Interviewer: This site poses a mixed chemical problem: an exposed, greasy loop with lysines around it, so an antibody has to deal with oily and positively charged side chains close together. The target is a flavodoxin domain-containing protein.

Target sequence: MAIKMRVLYWSNKAKMKTIANEIKNEFNLTMNAVDKIPPAYSCDKERIVILCISIKEEPEDQLRLFCNGLSKQRAQNVALIIDGNEKGAKYVKDMIIKAGTNLIDEVLFIKGGLPFFSKLSDEERKTVMEWAYRVVDNLQ

Starting antibody Fv, numbered sequentially along each chain: VH: EVQLVQSGGDLVQPGGSLRLSCAVSGFTISSSYMTWVRQAPGRGLEWVSLILDADNTYYADSVKGRFTISRDNSKNTLYLQMNSLRVEDTAVYYCARLFDDEYGDYYLDYWGQGTLVTVSS VL: DIQMTQSPSALSASVGDRVTITCQASQDIDTWLNWYQQKPGKAPKLLIYDATSLQTGVPSRFSGGGSGTDFTFTISSLQPEDIATYYCHQLESPPFTFGQGTKVELK

Modelled complex:
């Protein structure tokens, strides 16, 4: 049974896009499942939206507008992969909770690395995929 | 306390070889990004090399193919192997840590004291 | 390769003056730019990272600005201990080039 999943990224670091694409490949999602924020194709009745976000301070307007509009109608569940710290993550968490969708409690923190360096290590890949399967197992 | 203690600088003839060492205490180099930066006498800073891990090393074009960055994790020591040395390689060589902070910013936070390499006939 | 062009190459200023140094990248480097201070015979010291962020322990008279290709470094009120050479350094992509430096001298 295929899960209606989107994996969207907000980062100037190549690795965050790589993470999104590797999740797409792992779950056999279509090309349109991965996009930057804001996506070319709006989220609509998505079972789960994974957001891969690099953040250290208050969100820029485009990210804020997208997250504030990510209602339960658009996404039943939202899960976060954060390149940043707890302070950065809290901004995103607060916006998702305010938007009224179900925020998956387990946030994955992973370093985006240098902006040009896009590779995941074997250990990072394992961590991302194990996390992703736990997220899928805990959808509302 | 973090210390980066450099050694191995010398006077060498063109075409010669030299290995610079940077012994680290206060952090583990196996989990750190390390770099070499050089400064010719009276000149500005020039980035030379970066190591992210054993499989991911980067070099300035001026040294590519002649210099090799490496580390010995058991000795917590960074190396720069310099081969086919040229007069224009004459410089003070600094090792430095490229620090990856919790916000995902990168900068050279700890520097060695520098060691002089002179290439002259 | 990304070229970093610093201006001016040298300047003289009096204690209390505002000092501004510019750095221009040959292509968009977003905010992946740091500023270093180097005094004679010493290793460089980080002052500003991510174009605008002040490193811990650095006096608030130092500041950075800009993004993309055009960056500024400012000392709001020059002090005698600020006599040094200042470098911008980009970390967008290898080779990770420095600007040629700006020597700040006391008038």
């Amino acid at each position: 049974m295929a899960i209606k999943m989107r994996v969207l990224y907000w980062s100037n670091k190549a690795k965050m896009k790589t993470i999104a694409n590797e999740i797409k490949n792992e779950f056999n999602l279509t090309m349109n499942a991965v996009d930057k924020i804001p996506p070319a194709y709006s989220c609509d009745k998505e079972r789960i939206v994974i957001l891969c976000i690099s953040i250290k301070e208050e969100p820029e307007d485009q990210l804020r507008l997208f997250c504030n509009g990510l209602s339960k109608q658009r996404a039943q569940n939202v899960a976060l992969i954060i390149d940043g710290n707890e302070k950065g993550a809290k901004y995103v968490k607060d916006m998702i909770i305010k938007a009224g969708t179900n925020l998956i409690d387990e946030v994955l923190f992973i370093k985006g690395g240098l902006p040009f360096f896009s590779k995941l290590s074997d250990e990072e890949r394992k961590t991302v995929m194990e996390w992703a399967y736990r997220v899928v197992d805990n959808l509302q | 306390e973090v210390q980066l203690v450099q050694s191995g600088g010398d006077l060498v003839q063109p075409g010669g070889s030299l290995r610079l060492s940077c012994a680290v205490s206060g952090f583990t180099i196996s989990s750190s990004y390390m770099t070499w930066v050089r400064q010719a006498p009276g000149r500005g800073l020039e980035w030379v090399s970066l190591i992210l891990d054993a499989d991911n090393t980067y070099y300035a074009d001026s040294v590519k193919g002649r210099f090799t960055i490496s580390r010995d994790n058991s000795k917590n020591t960074l190396y720069l192997q310099m081969n086919s040395l040229r007069v224009e390689d004459t410089a003070v060589y600094y090792c430095a840590r490229l620090f990856d902070d919790e916000y995902g910013d990168y900068y050279l936070d700890y520097w060695g004291q520098g060691t002089l390499v002179t290439v002259s006939s | 390769d990304i070229q970093m062009t610093q201006s001016p190459s040298a300047l003289s200023a009096s204690v209390g003056d505002r000092v501004t140094i510019t750095c221009q990248a040959s292509q968009d480097i977003d905010t992946w730019l740091n500023w270093y201070q180097q005094k004679p015979g010493k290793a460089p010291k980080l002052l500003i990272y991510d174009a605008t962020s002040l490193q811990t322990g650095v006096p608030s008279r130092f500041s950075g600005g800009g993004s993309g290709t055009d960056f500024t470094f400012t000392i709001s009120s020059l002090q005698p201990e600020d006599i040094a050479t200042y470098y911008c350094h980009q970390l967008e992509s290898p080779p990770f080039t420095f600007g040629q430096g700006t020597k700040v001298e006391l008038k």

What are we comparing?

Designer: Each mutant is compared with the incumbent, the best design so far. All structures and effects on binding are computed, not measured.

Interviewer: Take heavy-chain Y103Q. In CDR-H3, the tyrosine lies against target K56 and N85.

Designer: It is predicted to strengthen binding and becomes the incumbent. Q103 makes a backbone hydrogen bond to K56, but the loop loses some contacts with target K13, K111 and G113, so the contacts don't explain the gain.

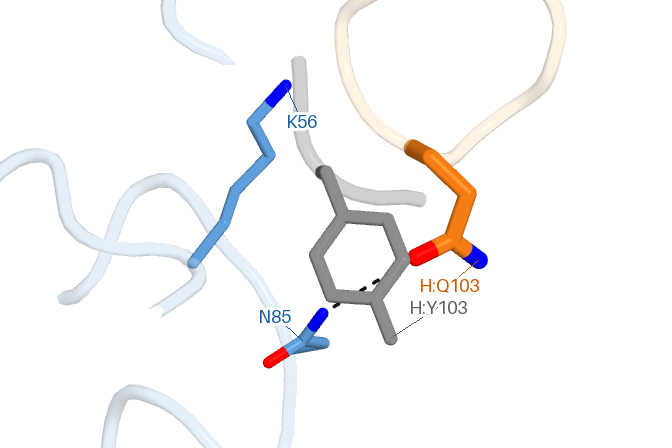
Heavy-chain Y103Q near target K56 and N85, with the old side chain gray, the new one orange and target residues blue. Throughout, dashed lines are the polar contacts of just the one model drawn; the text goes by what most predictions agree on, which may be fewer bonds.

Interviewer: What about heavy-chain N56L, in CDR-H2? The asparagine touches target F117 and hydrogen-bonds to target K119.

Designer: Predicted binding weakens, so N56 stays. Leucine still meets F117 but cannot make that hydrogen bond, and heavy-chain L52 loses target L114. This spot seems to suit a partly polar side chain.

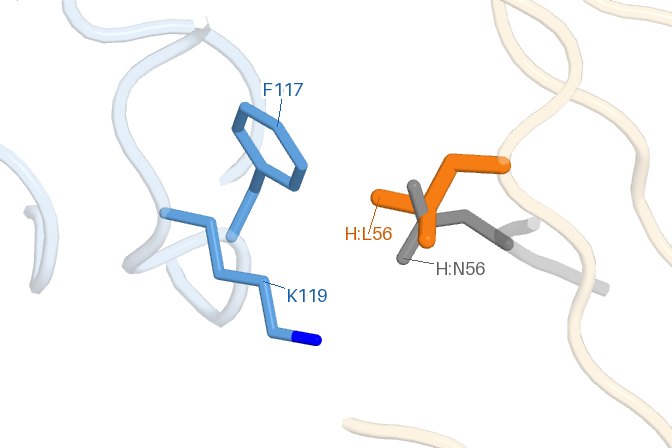
Heavy-chain N56L with target F117 and K119.

Interviewer: Light-chain S93D changes a CDR-L3 serine that only grazes target F116.

Designer: Binding is predicted to stay about level, and the incumbent stands. Aspartate is just as peripheral, and its charge finds no partner.

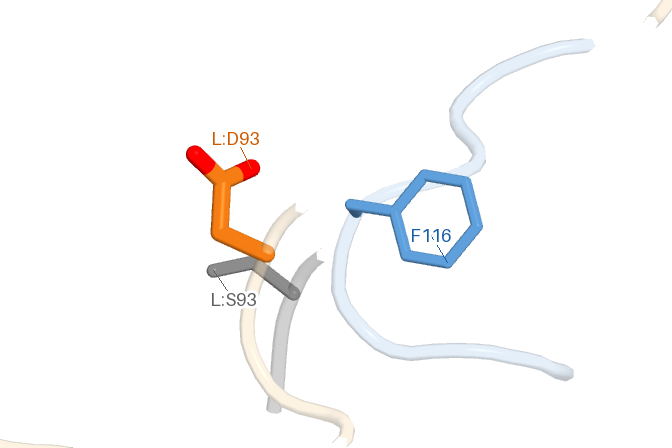
Light-chain S93D beside target F116.

Interviewer: Heavy-chain Y58A removes a CDR-H2 ring that rests on target F116.

Designer: That is predicted to weaken binding greatly, and it is dropped. The complex has no reliable pose, so I can't describe new contacts. Alanine is probably too small to cover the phenylalanine.

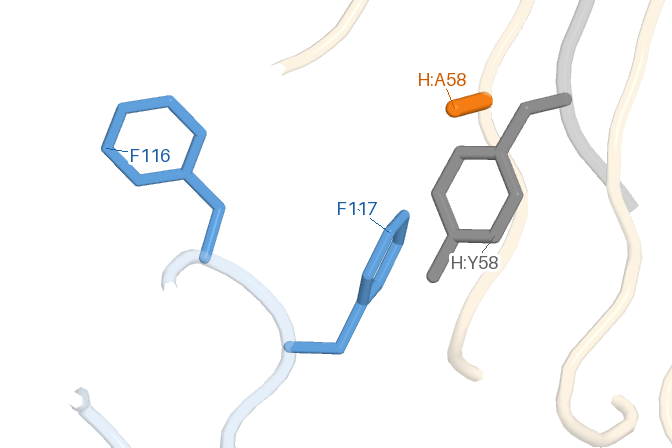
Heavy-chain Y58A with target F116 and F117.

Interviewer: And light-chain P94M? This CDR-L3 proline also presses on target F116.

Designer: A large predicted loss, so the proline remains. Again the docking is uncertain. Methionine is hydrophobic too, but proline's compact ring and restricted backbone may be what shape this loop around F116.

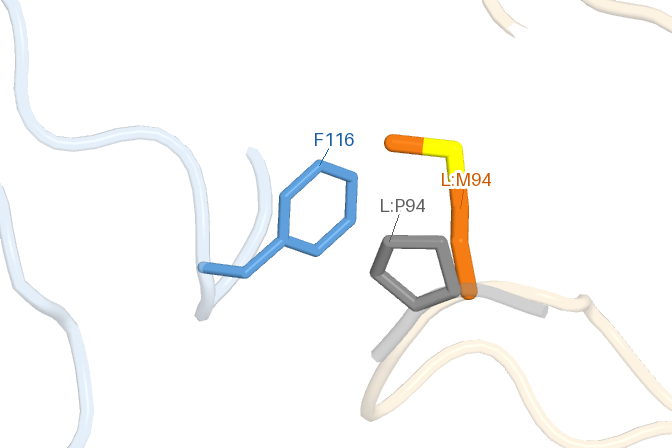
Light-chain P94M next to target F116.

Interviewer: Heavy-chain D105P replaces a CDR-H3 aspartate that forms a salt bridge with target K56.

Designer: The mutation is predicted to weaken binding sharply and is discarded. No dependable pose emerges. Proline removes the charge and also constrains the backbone, and I can't separate those effects.

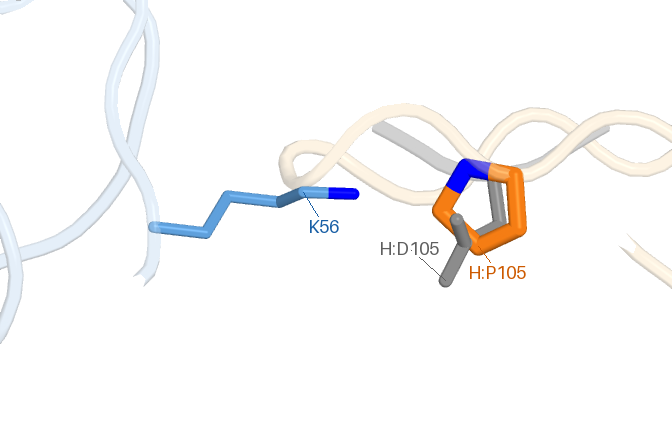
Heavy-chain D105P with target K56.

Interviewer: In the same loop, heavy-chain D100 pairs with target K111. How does D100W do?

Designer: It is predicted to weaken binding, so we keep aspartate. Tryptophan lies against K111 and target G113, and heavy-chain Q103 picks up packing with target K56. That added contact apparently doesn't repay the lost salt bridge.

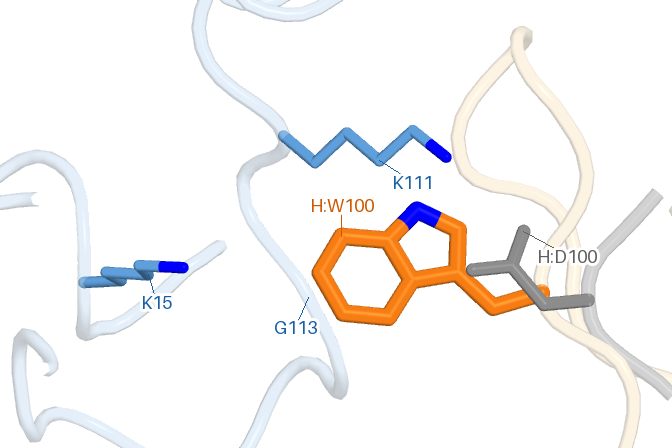
Heavy-chain D100W near target K15, K111 and G113.

Interviewer: Heavy-chain L50D alters a CDR-H2 leucine with no consistent target contact.

Designer: Predicted binding falls steeply, leaving the incumbent in place. The pose is too uncertain to read. L50 sits near target F116 and F117, so a carboxylate there may be stranded in oily surroundings or disturb the antibody's own packing.

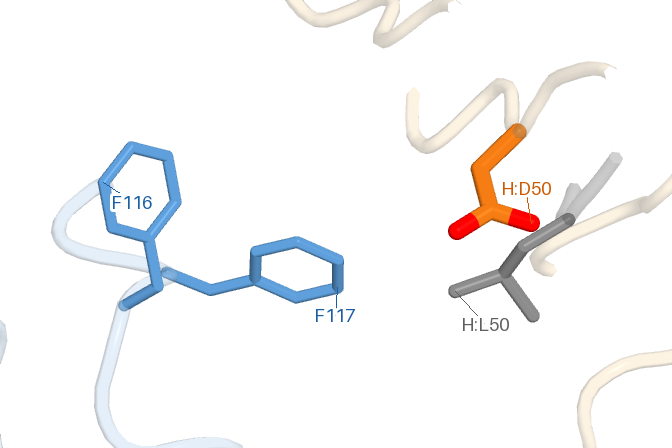
Heavy-chain L50D with target F116 and F117.

Interviewer: Now a pair, heavy-chain G104D and light-chain E92W. The CDR-H3 glycine only brushes target K13, and the CDR-L3 glutamate rests on target P115.

Designer: Together they are predicted to strengthen binding, and both enter the incumbent. D104 forms a salt bridge with K13, packs against target K111 and hydrogen-bonds to the backbone of target G112 and G113, though it sits near the like charge of target D83. W92 covers target N12 as well as P115, and light-chain W32 gains target L114. Either mutation could help, and this mutant cannot divide the credit.

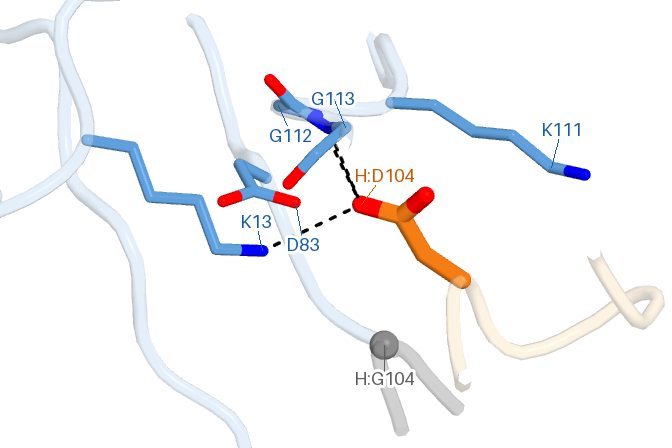
Heavy-chain G104D among target K13, D83, K111, G112 and G113.

Interviewer: What happens with heavy-chain Y106I? That CDR-H3 tyrosine spans target G113 and L114.

Designer: The prediction is weaker binding, so tyrosine stays. Isoleucine retains only L114, and light-chain W32 loses its own L114 contact. Heavy-chain D104 gains a salt bridge to target K111, and light-chain D30 a hydrogen bond to target N12, without making up for it. A flat ring probably covers the glycine better than a branched chain does.

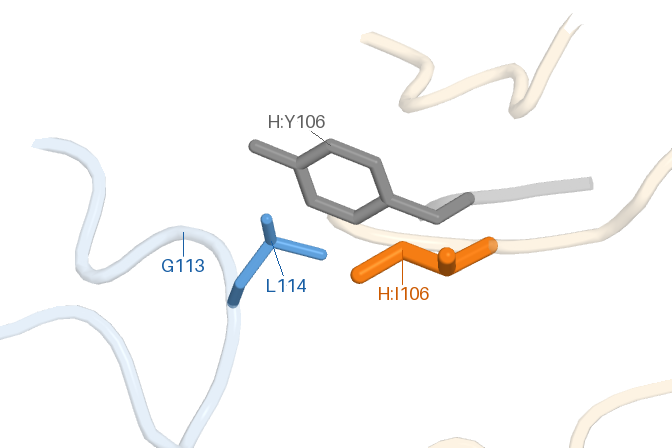
Heavy-chain Y106I with target G113 and L114.

Interviewer: Consider heavy-chain Y33F with heavy-chain L52V. Y33, in CDR-H1, touches target L114, while L52, in CDR-H2, reaches target L114, F116 and F117.

Designer: The pair leaves predicted binding essentially unchanged and isn't kept. F33 holds L114, the shorter V52 meets only F117, and heavy-chain D53 gains a salt bridge to target K119. The gains and losses may cancel.

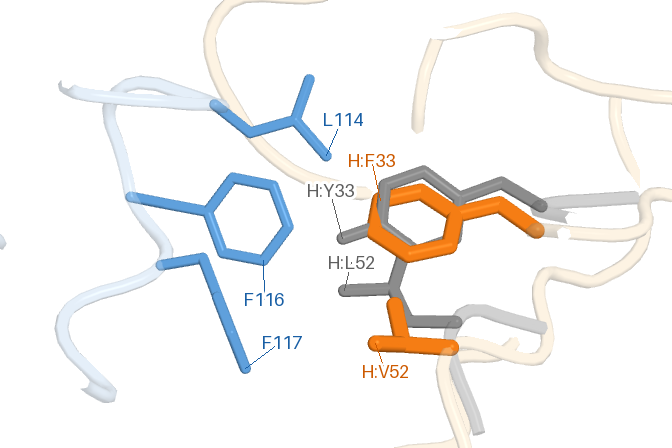
Heavy-chain L52V and Y33F with target L114, F116 and F117.

Interviewer: Heavy-chain E102G removes a CDR-H3 glutamate that hardly reaches target K111.

Designer: This mutant is predicted to strengthen binding and takes over as incumbent. Glycine makes little contact either, but heavy-chain D104 gains a salt bridge to K111, while heavy-chain D101 loses a backbone hydrogen bond to it. Perhaps a more flexible, less crowded acidic loop positions D104 better.

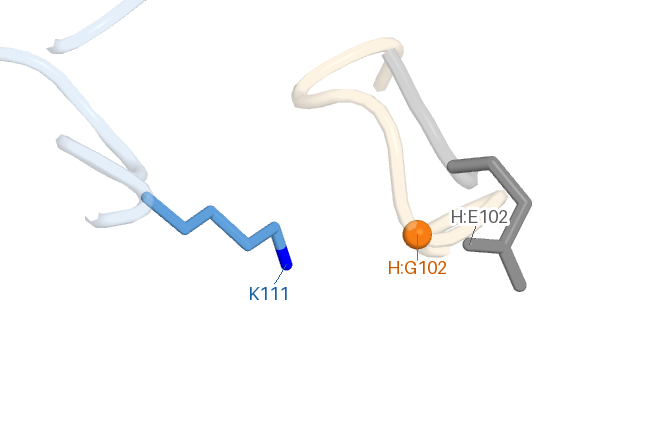
Heavy-chain E102G near target K111.

Interviewer: Heavy-chain Q103Y restores the original tyrosine. By now the glutamine only skims target K56.

Designer: There is no clear predicted change, so Q103 stays. Tyrosine makes a backbone hydrogen bond to K56, which doesn't depend on a particular side chain. Glutamine's earlier advantage seems to have depended on the surrounding sequence, which has since changed.

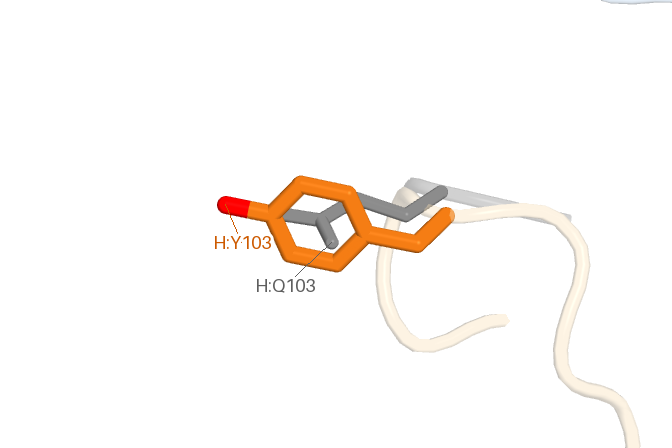
Heavy-chain Q103Y, with no target residue close enough to be drawn.

Interviewer: What of light-chain F96L, in CDR-L3? The phenylalanine sits against target F116.

Designer: Predicted binding strengthens, making this the incumbent. Leucine keeps the contact, heavy-chain L50 now reaches F116 too, and heavy-chain D53 pairs with target K119. A smaller hydrophobic side chain may let F116 settle further between the two chains.

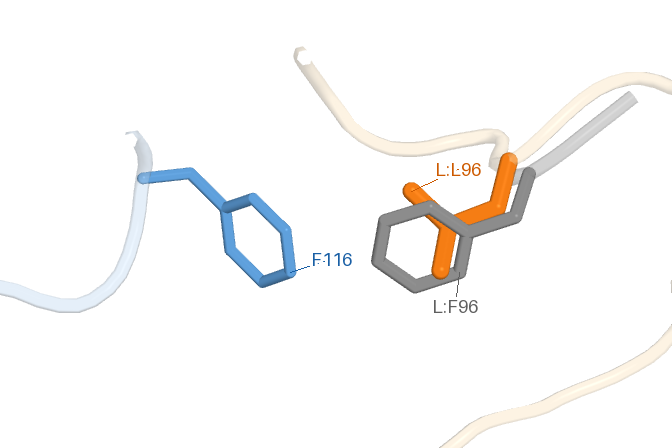
Light-chain F96L against target F116.

Interviewer: Take light-chain W92T together with light-chain P94F. W92 covers target N12 and P115, and P94 meets target F116.

Designer: They are predicted to weaken binding severely, and neither is kept. T92 holds only P115. F94 still touches F116, but heavy-chain Y33 and L52 lose target L114, and heavy-chain N56 loses target F117. A bulky residue at 94 may displace the target loop, which would fit P94M, although losing the tryptophan could also contribute.

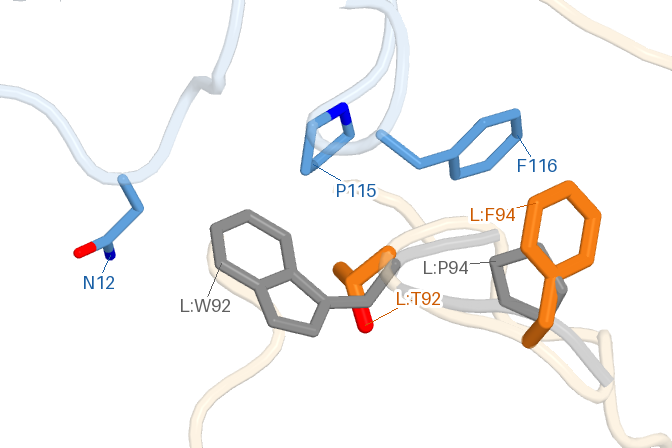
Light-chain W92T and P94F with target N12, P115 and F116.

Interviewer: Heavy-chain Y58I revisits the tyrosine lying on target F116.

Designer: Binding is predicted to be much the same, and the incumbent holds. Isoleucine keeps the F116 contact, though heavy-chain L52 loses target L114. Set beside alanine, this suggests the position needs hydrophobic bulk but not necessarily a ring.

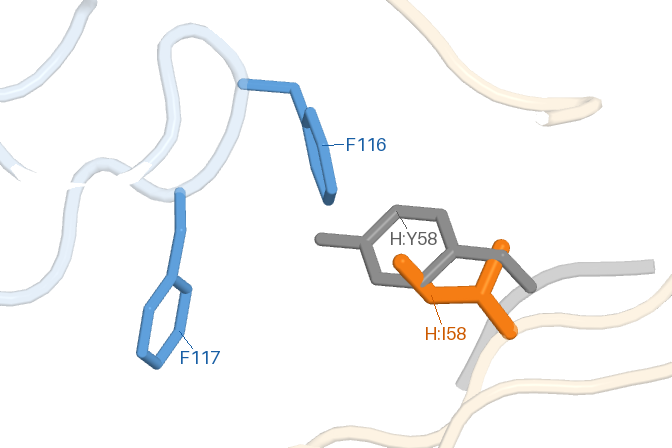
Heavy-chain Y58I with target F116 and F117.

Interviewer: And heavy-chain D104S? The aspartate bridges target K13 and K111, sits near target D83 and hydrogen-bonds to the backbone of target G112 and G113.

Designer: It is predicted to weaken binding, so D104 remains. Serine makes only glancing contact with all five. Heavy-chain Q103 and D105 regain polar contacts with target K56, but these fall short. This single change suggests the carboxylate is valuable in itself, despite the nearby D83.

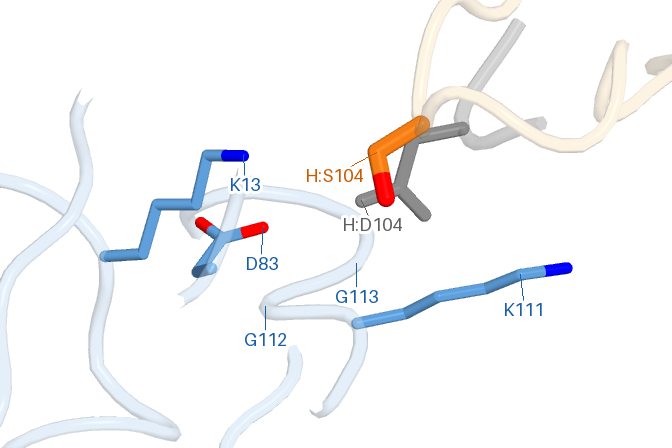
Heavy-chain D104S among target K13, D83, K111, G112 and G113.

Interviewer: Which design comes out best overall?

Designer: The one carrying heavy-chain E102G, Y103Q and G104D with light-chain E92W and F96L. It is predicted to bind far more strongly than the start, and its modelled interface is confident.

Final sequences: VH: EVQLVQSGGDLVQPGGSLRLSCAVSGFTISSSYMTWVRQAPGRGLEWVSLILDADNTYYADSVKGRFTISRDNSKNTLYLQMNSLRVEDTAVYYCARLFDDGQDDYYLDYWGQGTLVTVSS VL: DIQMTQSPSALSASVGDRVTITCQASQDIDTWLNWYQQKPGKAPKLLIYDATSLQTGVPSRFSGGGSGTDFTFTISSLQPEDIATYYCHQLWSPPLTFGQGTKVELK

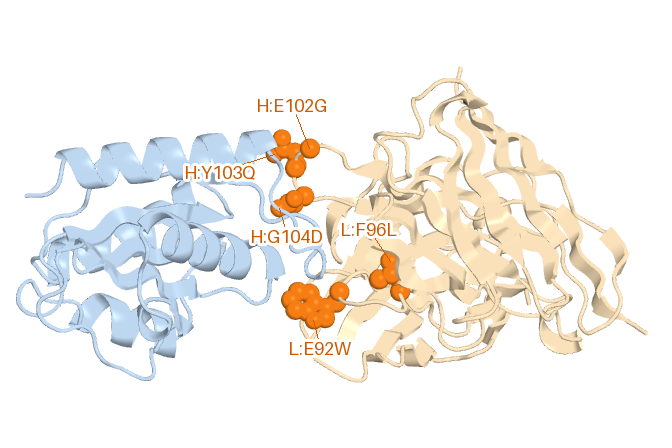
The whole final complex, with the target pale blue, the binder pale orange and side chains that differ from the start as orange spheres.

Interviewer: So what does this target want from a binder?

Designer: The predictions favor a fitted hydrophobic cradle for the target loop from L114 to F117. Around target F116, that means leucine at heavy-chain 50, a sizeable hydrophobic residue at heavy-chain 58, proline at light-chain 94 and leucine over phenylalanine at light-chain 96. Heavy-chain Y33, L52 and Y106 and light-chain W32 cover target L114, with a ring preferred at 106. Light-chain W92 lies over target N12 and P115, though its contribution is never isolated.

At the rim, they favor well-placed polar groups: heavy-chain D104 between target K13 and K111, heavy-chain D100 on K111, and heavy-chain D53 and N56 toward target K119 and F117. Extra acid without a partner brings no predicted gain, and glycine does better than glutamate at heavy-chain 102.

They argue against charge at heavy-chain 50, a tiny side chain at heavy-chain 58, bulk in place of light-chain P94, proline at heavy-chain 105, and giving up the aspartates that pair with target K13 and K111.